A nanobody against the chaperone MftB

The target was MftB from Pedobacter, a chaperone of mycofactocin biosynthesis, and the sequence used may represent one domain of it.

Target sequence: MSLYPIAVVYEDVTYHFQVSEYPHYDELRCKFNVYYCGELVATFTPGKDHILHLCKKYGNVKDQLLDLVAEQIEKLYRYGFFLQ

Starting nanobody: EVQLVESGGGLVQPGGSLRLSCAASGVTSGSYVLGWFRQAPGKGREFVATHVRRFSSPRTNYADSVKGRFTISRDNAGNSVYLQMNSLRAEDTAVYYCLFRDLTRDIDDDGYDYWGQGTQVTVSS

Predicted starting complex, target first:
Amino acid sequence: MSLYPIAVVYEDVTYHFQVSEYPHYDELRCKFNVYYCGELVATFTPGKDHILHLCKKYGNVKDQLLDLVAEQIEKLYRYGFFLQ
Amino acid sequence: EVQLVESGGGLVQPGGSLRLSCAASGVTSGSYVLGWFRQAPGKGREFVATHVRRFSSPRTNYADSVKGRFTISRDNAGNSVYLQMNSLRAEDTAVYYCLFRDLTRDIDDDGYDYWGQGTQVTVSS
């Protein structure tokens, strides 16, 4: 499993997440798994509007942090860093 | 809880303009999508334009077929969005739906998305 590191800054603190992608995405699976401190905290999937939508939230990571992570994945996805 | 009130549809000639409005009430999320999809007869709903408000910064997205002709905007005082449609073409004829999606909710949550009733836009000579 390939884990891609993502760092986000919220209230002047840097948070480090890791993201894995299902390269053979199907509609029964969410495309991105998000890990914080080794724990799965959320899954996301892209919509037709090119915005990541929350499939499932695990644990108590703040919505603001997950939103920043989703935004970073969207940027990387738009520029082709992840497989379609 | 979330209510969407659409207006502004009508009949217009090719090359004309219309402005659609959608007023959203009952919004409690700080992270959401508010925008427009459309459905032509016999087709599925098609993405048109969205205003995305995330906790970081807002952005807009457009379908390729409307870029440069349609502009989504938002008022400063509330959760209303507008779709300015210029240089209208026959293929823009559709029912236009306002959409709200709460980006803090799981996609299968009952409170995830809400749709307006739709407003007809007809582009015809």
């Amino acid at each position: 499993m390939s884990l891609y590191p993502i760092a986000v800054v919220y209230e002047d603190v840097t948070y480090h997440f890791q993201v894995s992608e299902y390269p053979h995405y199907d509609e029964l699976r969410c495309k991105f798994n998000v890990y914080y401190c080794g724990e799965l905290v959320a899954t996301f999937t892209p919509g037709k509007d090119h915005i990541l939508h929350l499939c499932k939230k695990y644990g108590n990571v703040k919505d603001q942090l997950l939103d920043l992570v989703a935004e970073q994945i969207e940027k990387l996805y738009r520029y082709g860093f992840f497989l379609q | 809880e979330v209510q969407l009130v659409e207006s502004g549809g009508g009949l217009v000639q090719p090359g004309g303009s219309l402005r659609l409005s959608c007023a959203a009430s009952g919004v409690t999320s700080g992270s959401y999508v508010l925008g427009w999809f459309r459905q032509a007869p016999g087709k599925g709903r098609e993405f048109v334009a969205t205003h995305v408000r995330r906790f970081s910064s807002p952005r807009t997205n457009y379908a390729d077929s409307v870029k440069g002709r349609f502009t989504i905007s938002r008022d400063n005082a509330g959760n209303s969005v507008y779709l300015q449609m210029n240089s209208l073409r026959a293929e823009d004829t559709a029912v236009y739906y306002c959409l709200f999606r709460d980006l803090t909710r799981d996609i299968d949550d009952d409170g995830y998305d809400y749709w307006g009733q739709g407003t007809q836009v007809t582009v015809s000579s």

The site combined a strand and a helix. On the target, the strand region ran from Ile51 to Lys57, just beyond the loop residue Asp49, and the helix presented the acidic Asp63, Asp67, Glu71 and Glu74. The nanobody began with CDR3 mainly along the strand and CDR2 mainly against the helix. Numbering is sequential along each chain and follows no antibody scheme. All structures and binding effects were predicted by computer, and none was measured. Each round altered the working design, the best sequence up to that point.

1. Carrying tyrosine in place of Arg101 and phenylalanine in place of Ile107, both in CDR3, the nanobody was predicted to bind far more weakly. Arg101 had formed a salt bridge with the target's Asp49, and Ile107 had rested against its His53 and Cys55. The variant had no reliable pose, so lost charge could not be distinguished from added bulk.

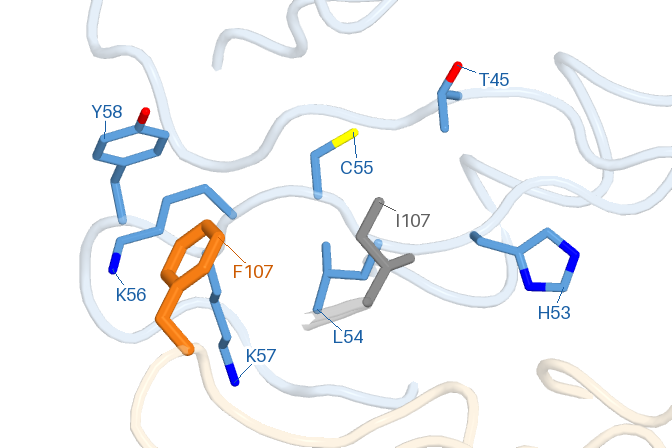
Phenylalanine in place of Ile107, overlaid on the earlier pose near target His53 and Cys55, with the old side chain gray, the new orange and target residues blue. Dashes in these pictures mark polar contacts in a single prediction; the description keeps to bonds found in a majority of the models.

2. Isoleucine in place of Thr104, with lysine in place of Arg105, seemed to hurt predicted binding severely. In CDR3, Thr104 had lain against the target's Asp63, while Arg105 only grazed its Leu54. A hydrocarbon side chain may have been unwelcome beside a carboxylate, but the variant could not be placed with confidence and neither swap was isolated.

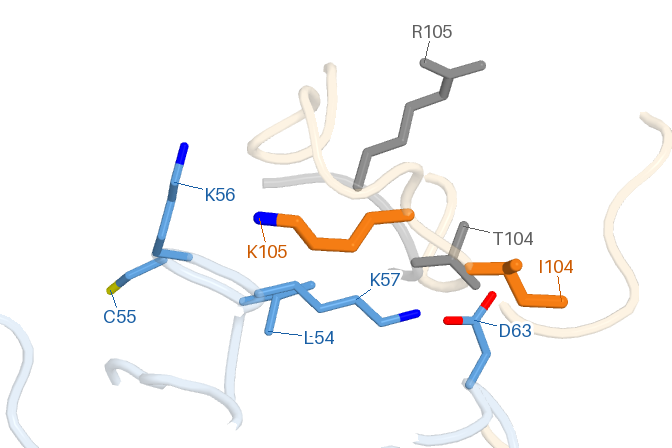
Isoleucine and lysine in place of Thr104 and Arg105, overlaid on the earlier pose near target Leu54 and Asp63.

3. The pairing of leucine in place of Phe55 and glycine in place of Arg105 fell far below the working design in predicted binding. Phe55, in CDR2, had covered the target's Asp63, Gln64 and Asp67. No dependable pose emerged, and either the loss of that broad ring or a more flexible CDR3 could have been responsible.

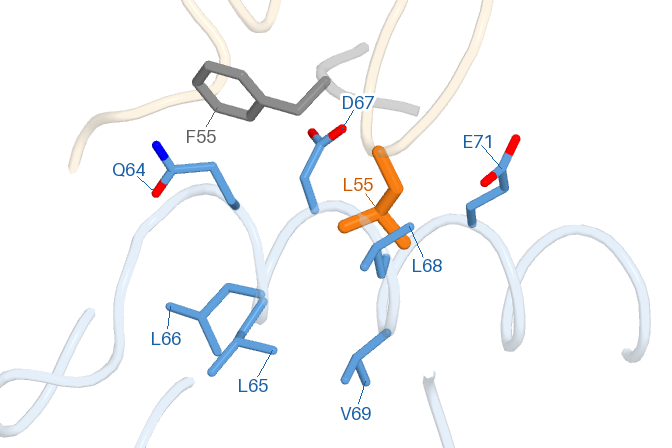
Leucine in place of Phe55, overlaid on the earlier pose near target Gln64, Asp67 and Leu68.

4. The nanobody with glutamate in place of Asp106 was a stronger predicted binder. The aspartate, in CDR3, had simply leaned on the target's Cys55 and Lys56. Glutamate kept those contacts and added packing against Leu54, a salt bridge to Lys56 and a hydrogen bond to the Lys57 backbone. One extra methylene apparently brought the same charge within reach of its partners, and this became the working design.

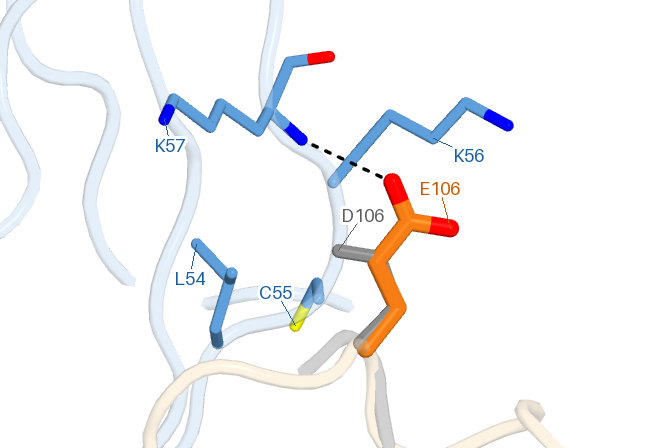
Glutamate in place of Asp106, beside target Leu54, Cys55, Lys56 and Lys57.

5. Introducing alanine in place of Ile107 decreased predicted affinity. The backbone hydrogen bond with the target's Leu54 survived, but packing against its His53 and Cys55 disappeared. A methyl group was probably too small to cover this part of the strand, so isoleucine stayed.

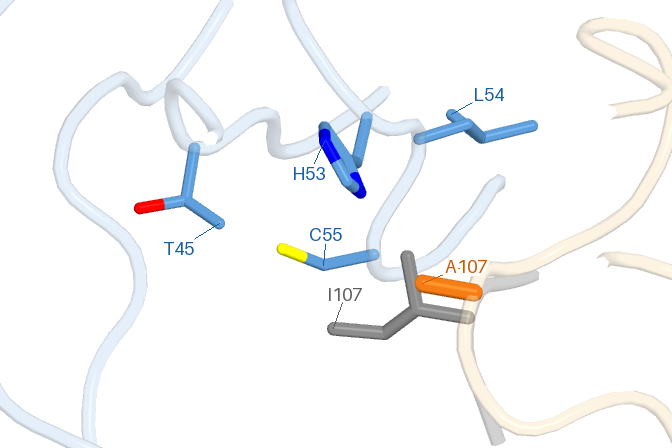
Alanine in place of Ile107, beside target His53, Leu54 and Cys55.

6. With asparagine in place of Arg101 and methionine in place of Leu103, the nanobody was expected to bind no differently. Asparagine gave up the salt bridge to the target's Asp49 and only brushed its His53. Methionine lay against both Ile51 and His53 of the target, where leucine had engaged Ile51. Either the salt bridge mattered little or the new packing offset its loss, and neither swap was kept.

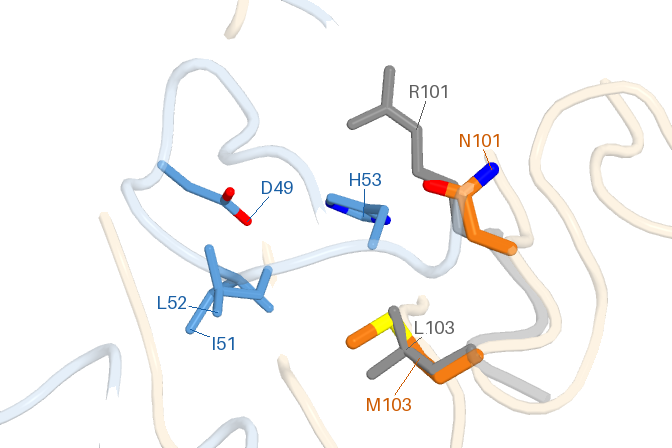
Asparagine and methionine in place of Arg101 and Leu103, beside target Asp49, Ile51 and His53.

7. Valine in place of Ile107 seemed not to matter for predicted binding. It lost the target's Cys55 but retained His53 and the backbone bond to Leu54, while the nanobody's Phe55 and Leu103 picked up target Leu68 and His53, respectively. Set beside alanine, this suggested that a branched side chain reaching His53 was sufficient. The working design kept isoleucine.

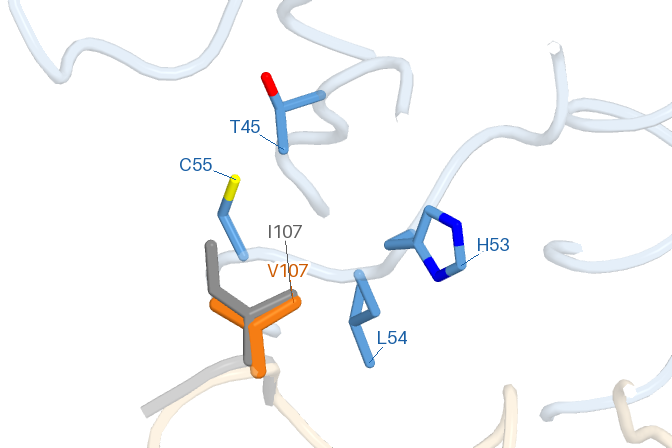
Valine in place of Ile107, beside target His53, Leu54 and Cys55.

8. The combination of histidine in place of Val33 and leucine in place of Tyr112 greatly underperformed the working design in the prediction. Val33, in CDR1, had skimmed the target's Asp49 and Ile51. Tyr112, in CDR3, had both packed against and hydrogen-bonded to its His53, and leucine has no hydroxyl for such a bond. Without a trustworthy pose, however, crowding by the new histidine was just as plausible.

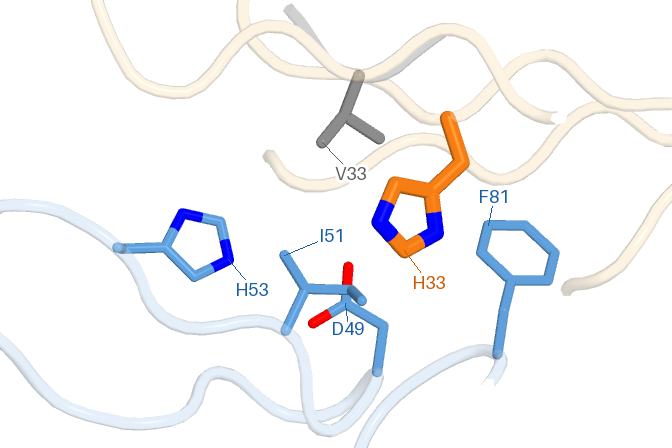
Histidine in place of Val33, beside target Asp49, Ile51 and His53.

9. The nanobody with alanine in place of Ser56 and glycine in place of Ile107 was a far weaker predicted binder, and its pose was uncertain. The swaps removed a CDR2 hydroxyl that had bonded to the target's Glu71 and the CDR3 side chain that had covered its His53 and Cys55. This agreed with the cost of trimming position 107 in round 5, although the shares of the two swaps were unknown.

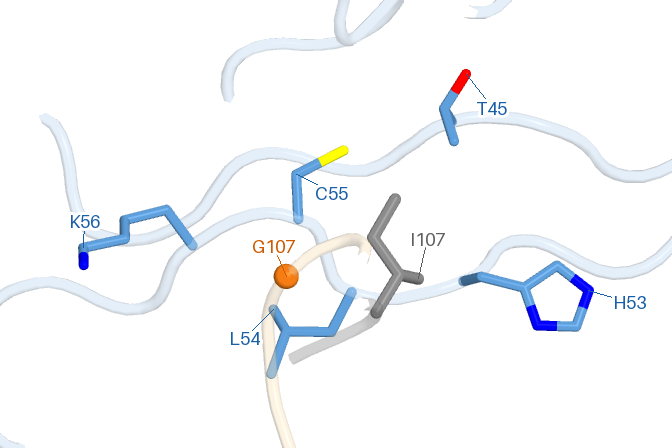
Glycine in place of Ile107, overlaid on the earlier pose near target His53, Leu54 and Cys55.

10. Introducing phenylalanine in place of Leu103 sharply decreased predicted affinity. The ring settled against the target's Leu52 and His53 instead of Ile51, and the pose shifted. New packing appeared elsewhere, but the nanobody lost the hydrogen bond from Ser31 and the packing from Arg54 to target Asp67, along with the contact of framework Phe47 with target Asp49. The position seemed unable to house a rigid ring without displacing the rest of the interface.

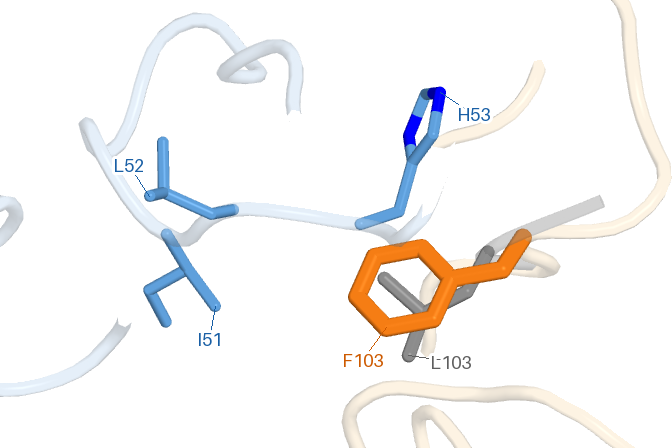
Phenylalanine in place of Leu103, with the old binder overlaid on the new pose near target Ile51, Leu52 and His53.

11. Carrying methionine in place of Ser31 and phenylalanine in place of Leu103, the nanobody was modelled as a much weaker binder, with no convincing pose. Methionine could not reproduce the hydrogen bond from serine to the target's Asp67. Since the phenylalanine alone had been very costly, little could be learned about position 31.

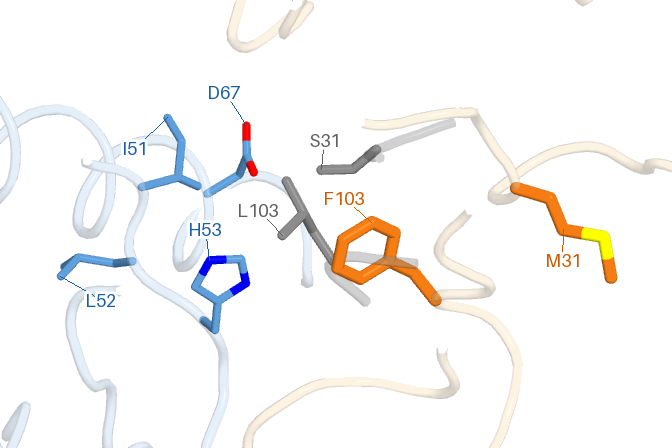
Methionine and phenylalanine in place of Ser31 and Leu103, overlaid on the earlier pose near target Asp67, Ile51 and His53.

12. Serine in place of Thr104, with glutamate in place of Asp113, seemed to help predicted binding. Both lay in CDR3. Position 104 made only glancing contact with the target's Leu54 and Asp63 before and after, and position 113 had no lasting partner. The nanobody's Phe55 gained packing against target Leu68, but the contacts at the swapped positions did not explain the improvement. Both swaps entered the working design.

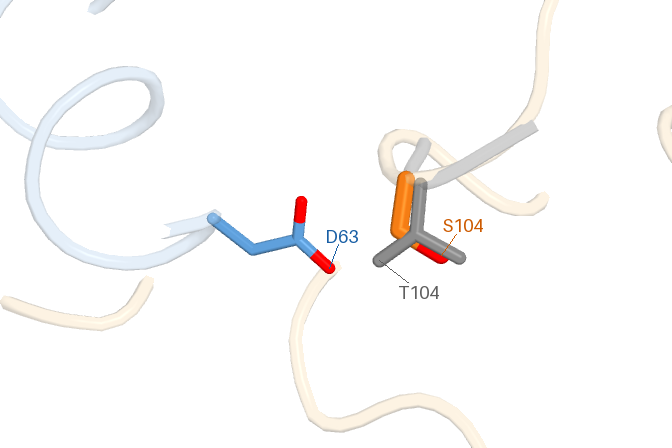
Serine in place of Thr104, beside target Asp63.

13. The pairing of glycine in place of Ser31 and tyrosine in place of Glu106 underperformed the working design in the prediction. Glycine lost the hydrogen bond to the target's Asp67. Tyrosine lay along target Leu54 to Lys57 but made neither the Lys56 salt bridge nor the bond to the Lys57 backbone. A new salt bridge from the nanobody's Arg59 to target Glu71 apparently did not make up for these polar losses, whose separate costs were unresolved.

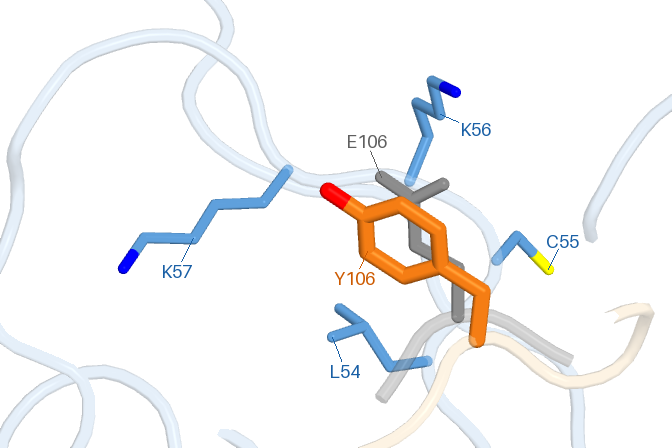
Tyrosine in place of Glu106, beside target Leu54, Cys55, Lys56 and Lys57.

14. The nanobody with tyrosine in place of Phe55 and glutamate in place of Pro58 was a stronger predicted binder. Tyrosine preserved the ring's packing against the target's Tyr10, Gln64 and Asp67 and the backbone bond to Asp67, though it lost Leu68. Position 58 had no stable target contact in either form, but the neighbouring Ser57 gained a hydrogen bond to target Glu71. Removing proline may have let CDR2 adjust, though neither swap was tested alone. Both were carried forward.

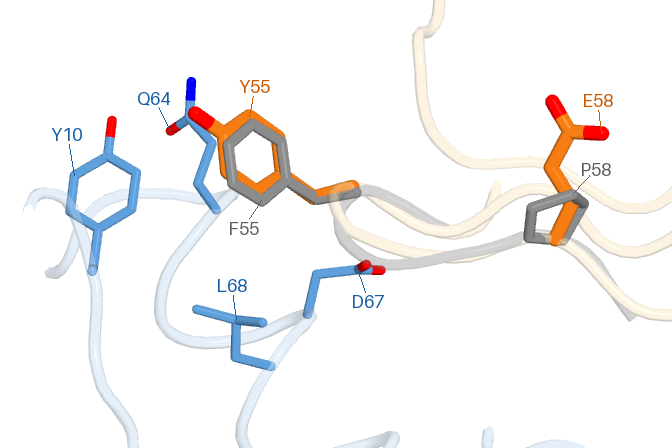
Tyrosine and glutamate in place of Phe55 and Pro58, with target Tyr10, Gln64, Asp67 and Leu68.

15. Introducing glutamine in place of Leu103 left predicted affinity about unchanged. Packing against the target's Ile51 and His53 gave way to hydrogen bonds with His53 and the Leu52 backbone. Meanwhile the nanobody's Arg54 lost its own bond to that backbone, and Tyr55 and Ser56 each lost a contact. The exchange appeared roughly even, showing that a flexible, neutral polar side chain could also fit. Leucine was retained.

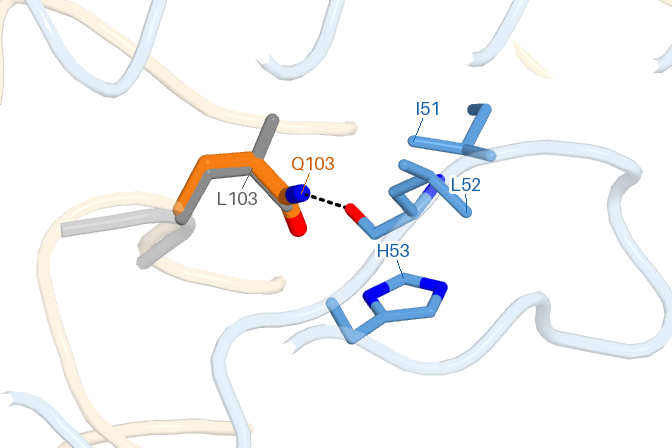
Glutamine in place of Leu103, beside target Ile51, Leu52 and His53.

16. With isoleucine in place of Ser57 and aspartate in place of Leu103, the nanobody was expected to bind far more weakly. Isoleucine touched the target's Glu71 without the serine's hydrogen bond, and aspartate scarcely reached the strand. Despite some new contacts, target Asp67 lost its bond to the nanobody's Ser31 and its salt bridge to Arg54. Each swap plausibly mismatched its surroundings, one putting hydrocarbon against an acid and the other a short acid near hydrophobic residues.

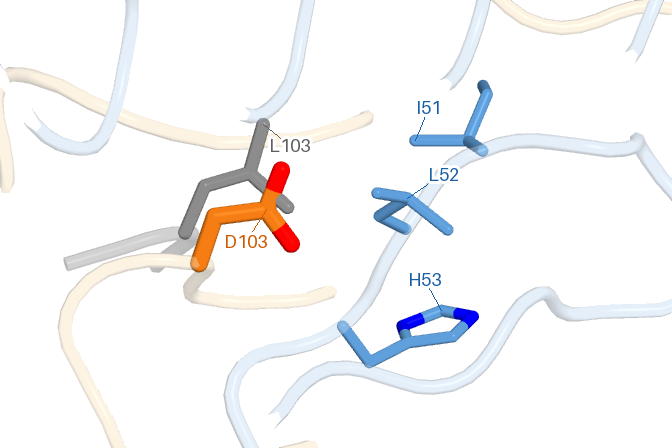
Aspartate in place of Leu103, beside target Ile51, Leu52 and His53.

17. Tryptophan in place of Arg54 seemed to hurt predicted binding greatly. This CDR2 arginine had formed salt bridges with the target's Asp67 and Glu74 and a hydrogen bond to its Leu52 backbone, linking helix and strand. Tryptophan spread over the helix and hydrogen-bonded to Glu74, but those links vanished, as did the backbone bond from the nanobody's Tyr55 to target Asp67. A large neutral ring was apparently no substitute for positive charge among these acids.

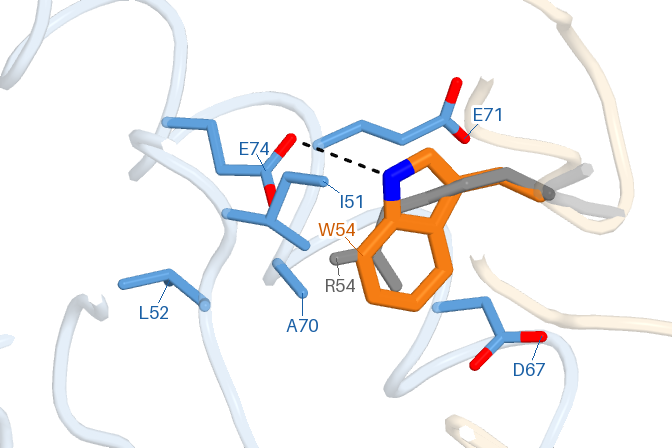
Tryptophan in place of Arg54, beside target Leu52, Asp67, Ala70, Glu71 and Glu74.

18. The variant with tyrosine in place of Arg59 matched the working design in predicted binding. This CDR2 position traded its salt bridge with the target's Glu74 for a hydrogen bond to the same residue and packing against Ile51 and Glu71, while other contacts shifted in both directions. Charge seemed more replaceable here than at position 54. The swap was not adopted.

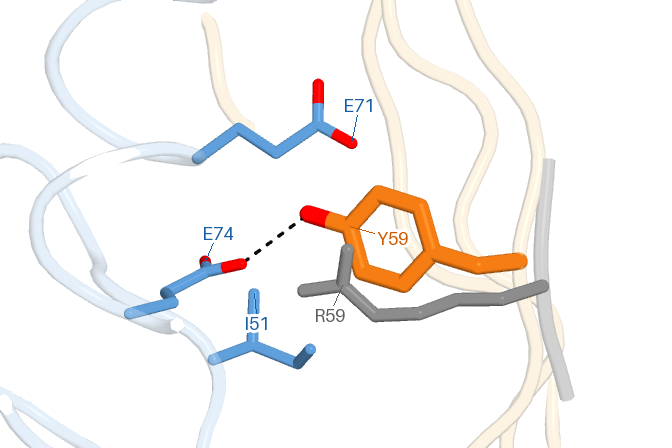
Tyrosine in place of Arg59, beside target Ile51, Glu71 and Glu74.

The best design overall came from round 14. It differed from the start by Tyr55, Glu58, Ser104, Glu106 and Glu113, had a confidently modelled interface, and was predicted to bind far better.

Final nanobody: EVQLVESGGGLVQPGGSLRLSCAASGVTSGSYVLGWFRQAPGKGREFVATHVRRYSSERTNYADSVKGRFTISRDNAGNSVYLQMNSLRAEDTAVYYCLFRDLSREIDDDGYEYWGQGTQVTVSS

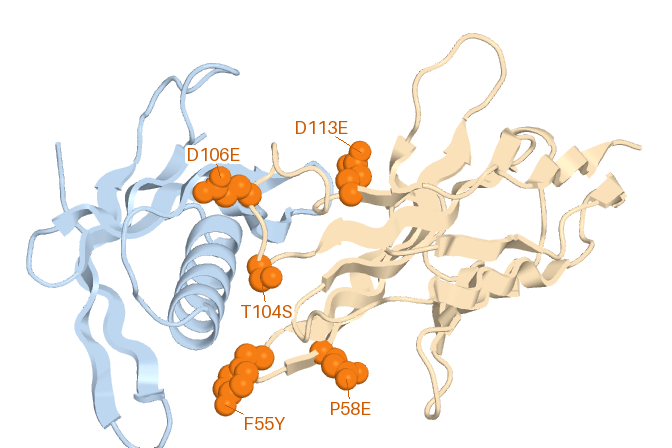
The final complex, with the target pale blue, the binder pale orange and the side chains that differ from the start as orange spheres.

Against the target's acidic helix, the predictions favored arginine at nanobody position 54, bridging Asp67 and Glu74. The best design surrounded it with an aromatic ring at 55 and serines at 31, 56 and 57 that bonded to target Asp67 or Glu71, although these were only tested in paired swaps. Position 59 could reach target Glu74 with either arginine or tyrosine.

Along the target's strand, the predictions favored glutamate at nanobody position 106, long enough to pair with Lys56, and a branched aliphatic residue at 107 to cover His53. Position 103 accepted leucine, glutamine or, in one pairing, methionine, and Tyr112 supplied a hydrogen bond to target His53. The clearest things to avoid were tryptophan at 54, phenylalanine at 103 and alanine at 107. Paired swaps also cast doubt on aspartate at 103 and on exchanging the interface's polar groups for nonpolar ones.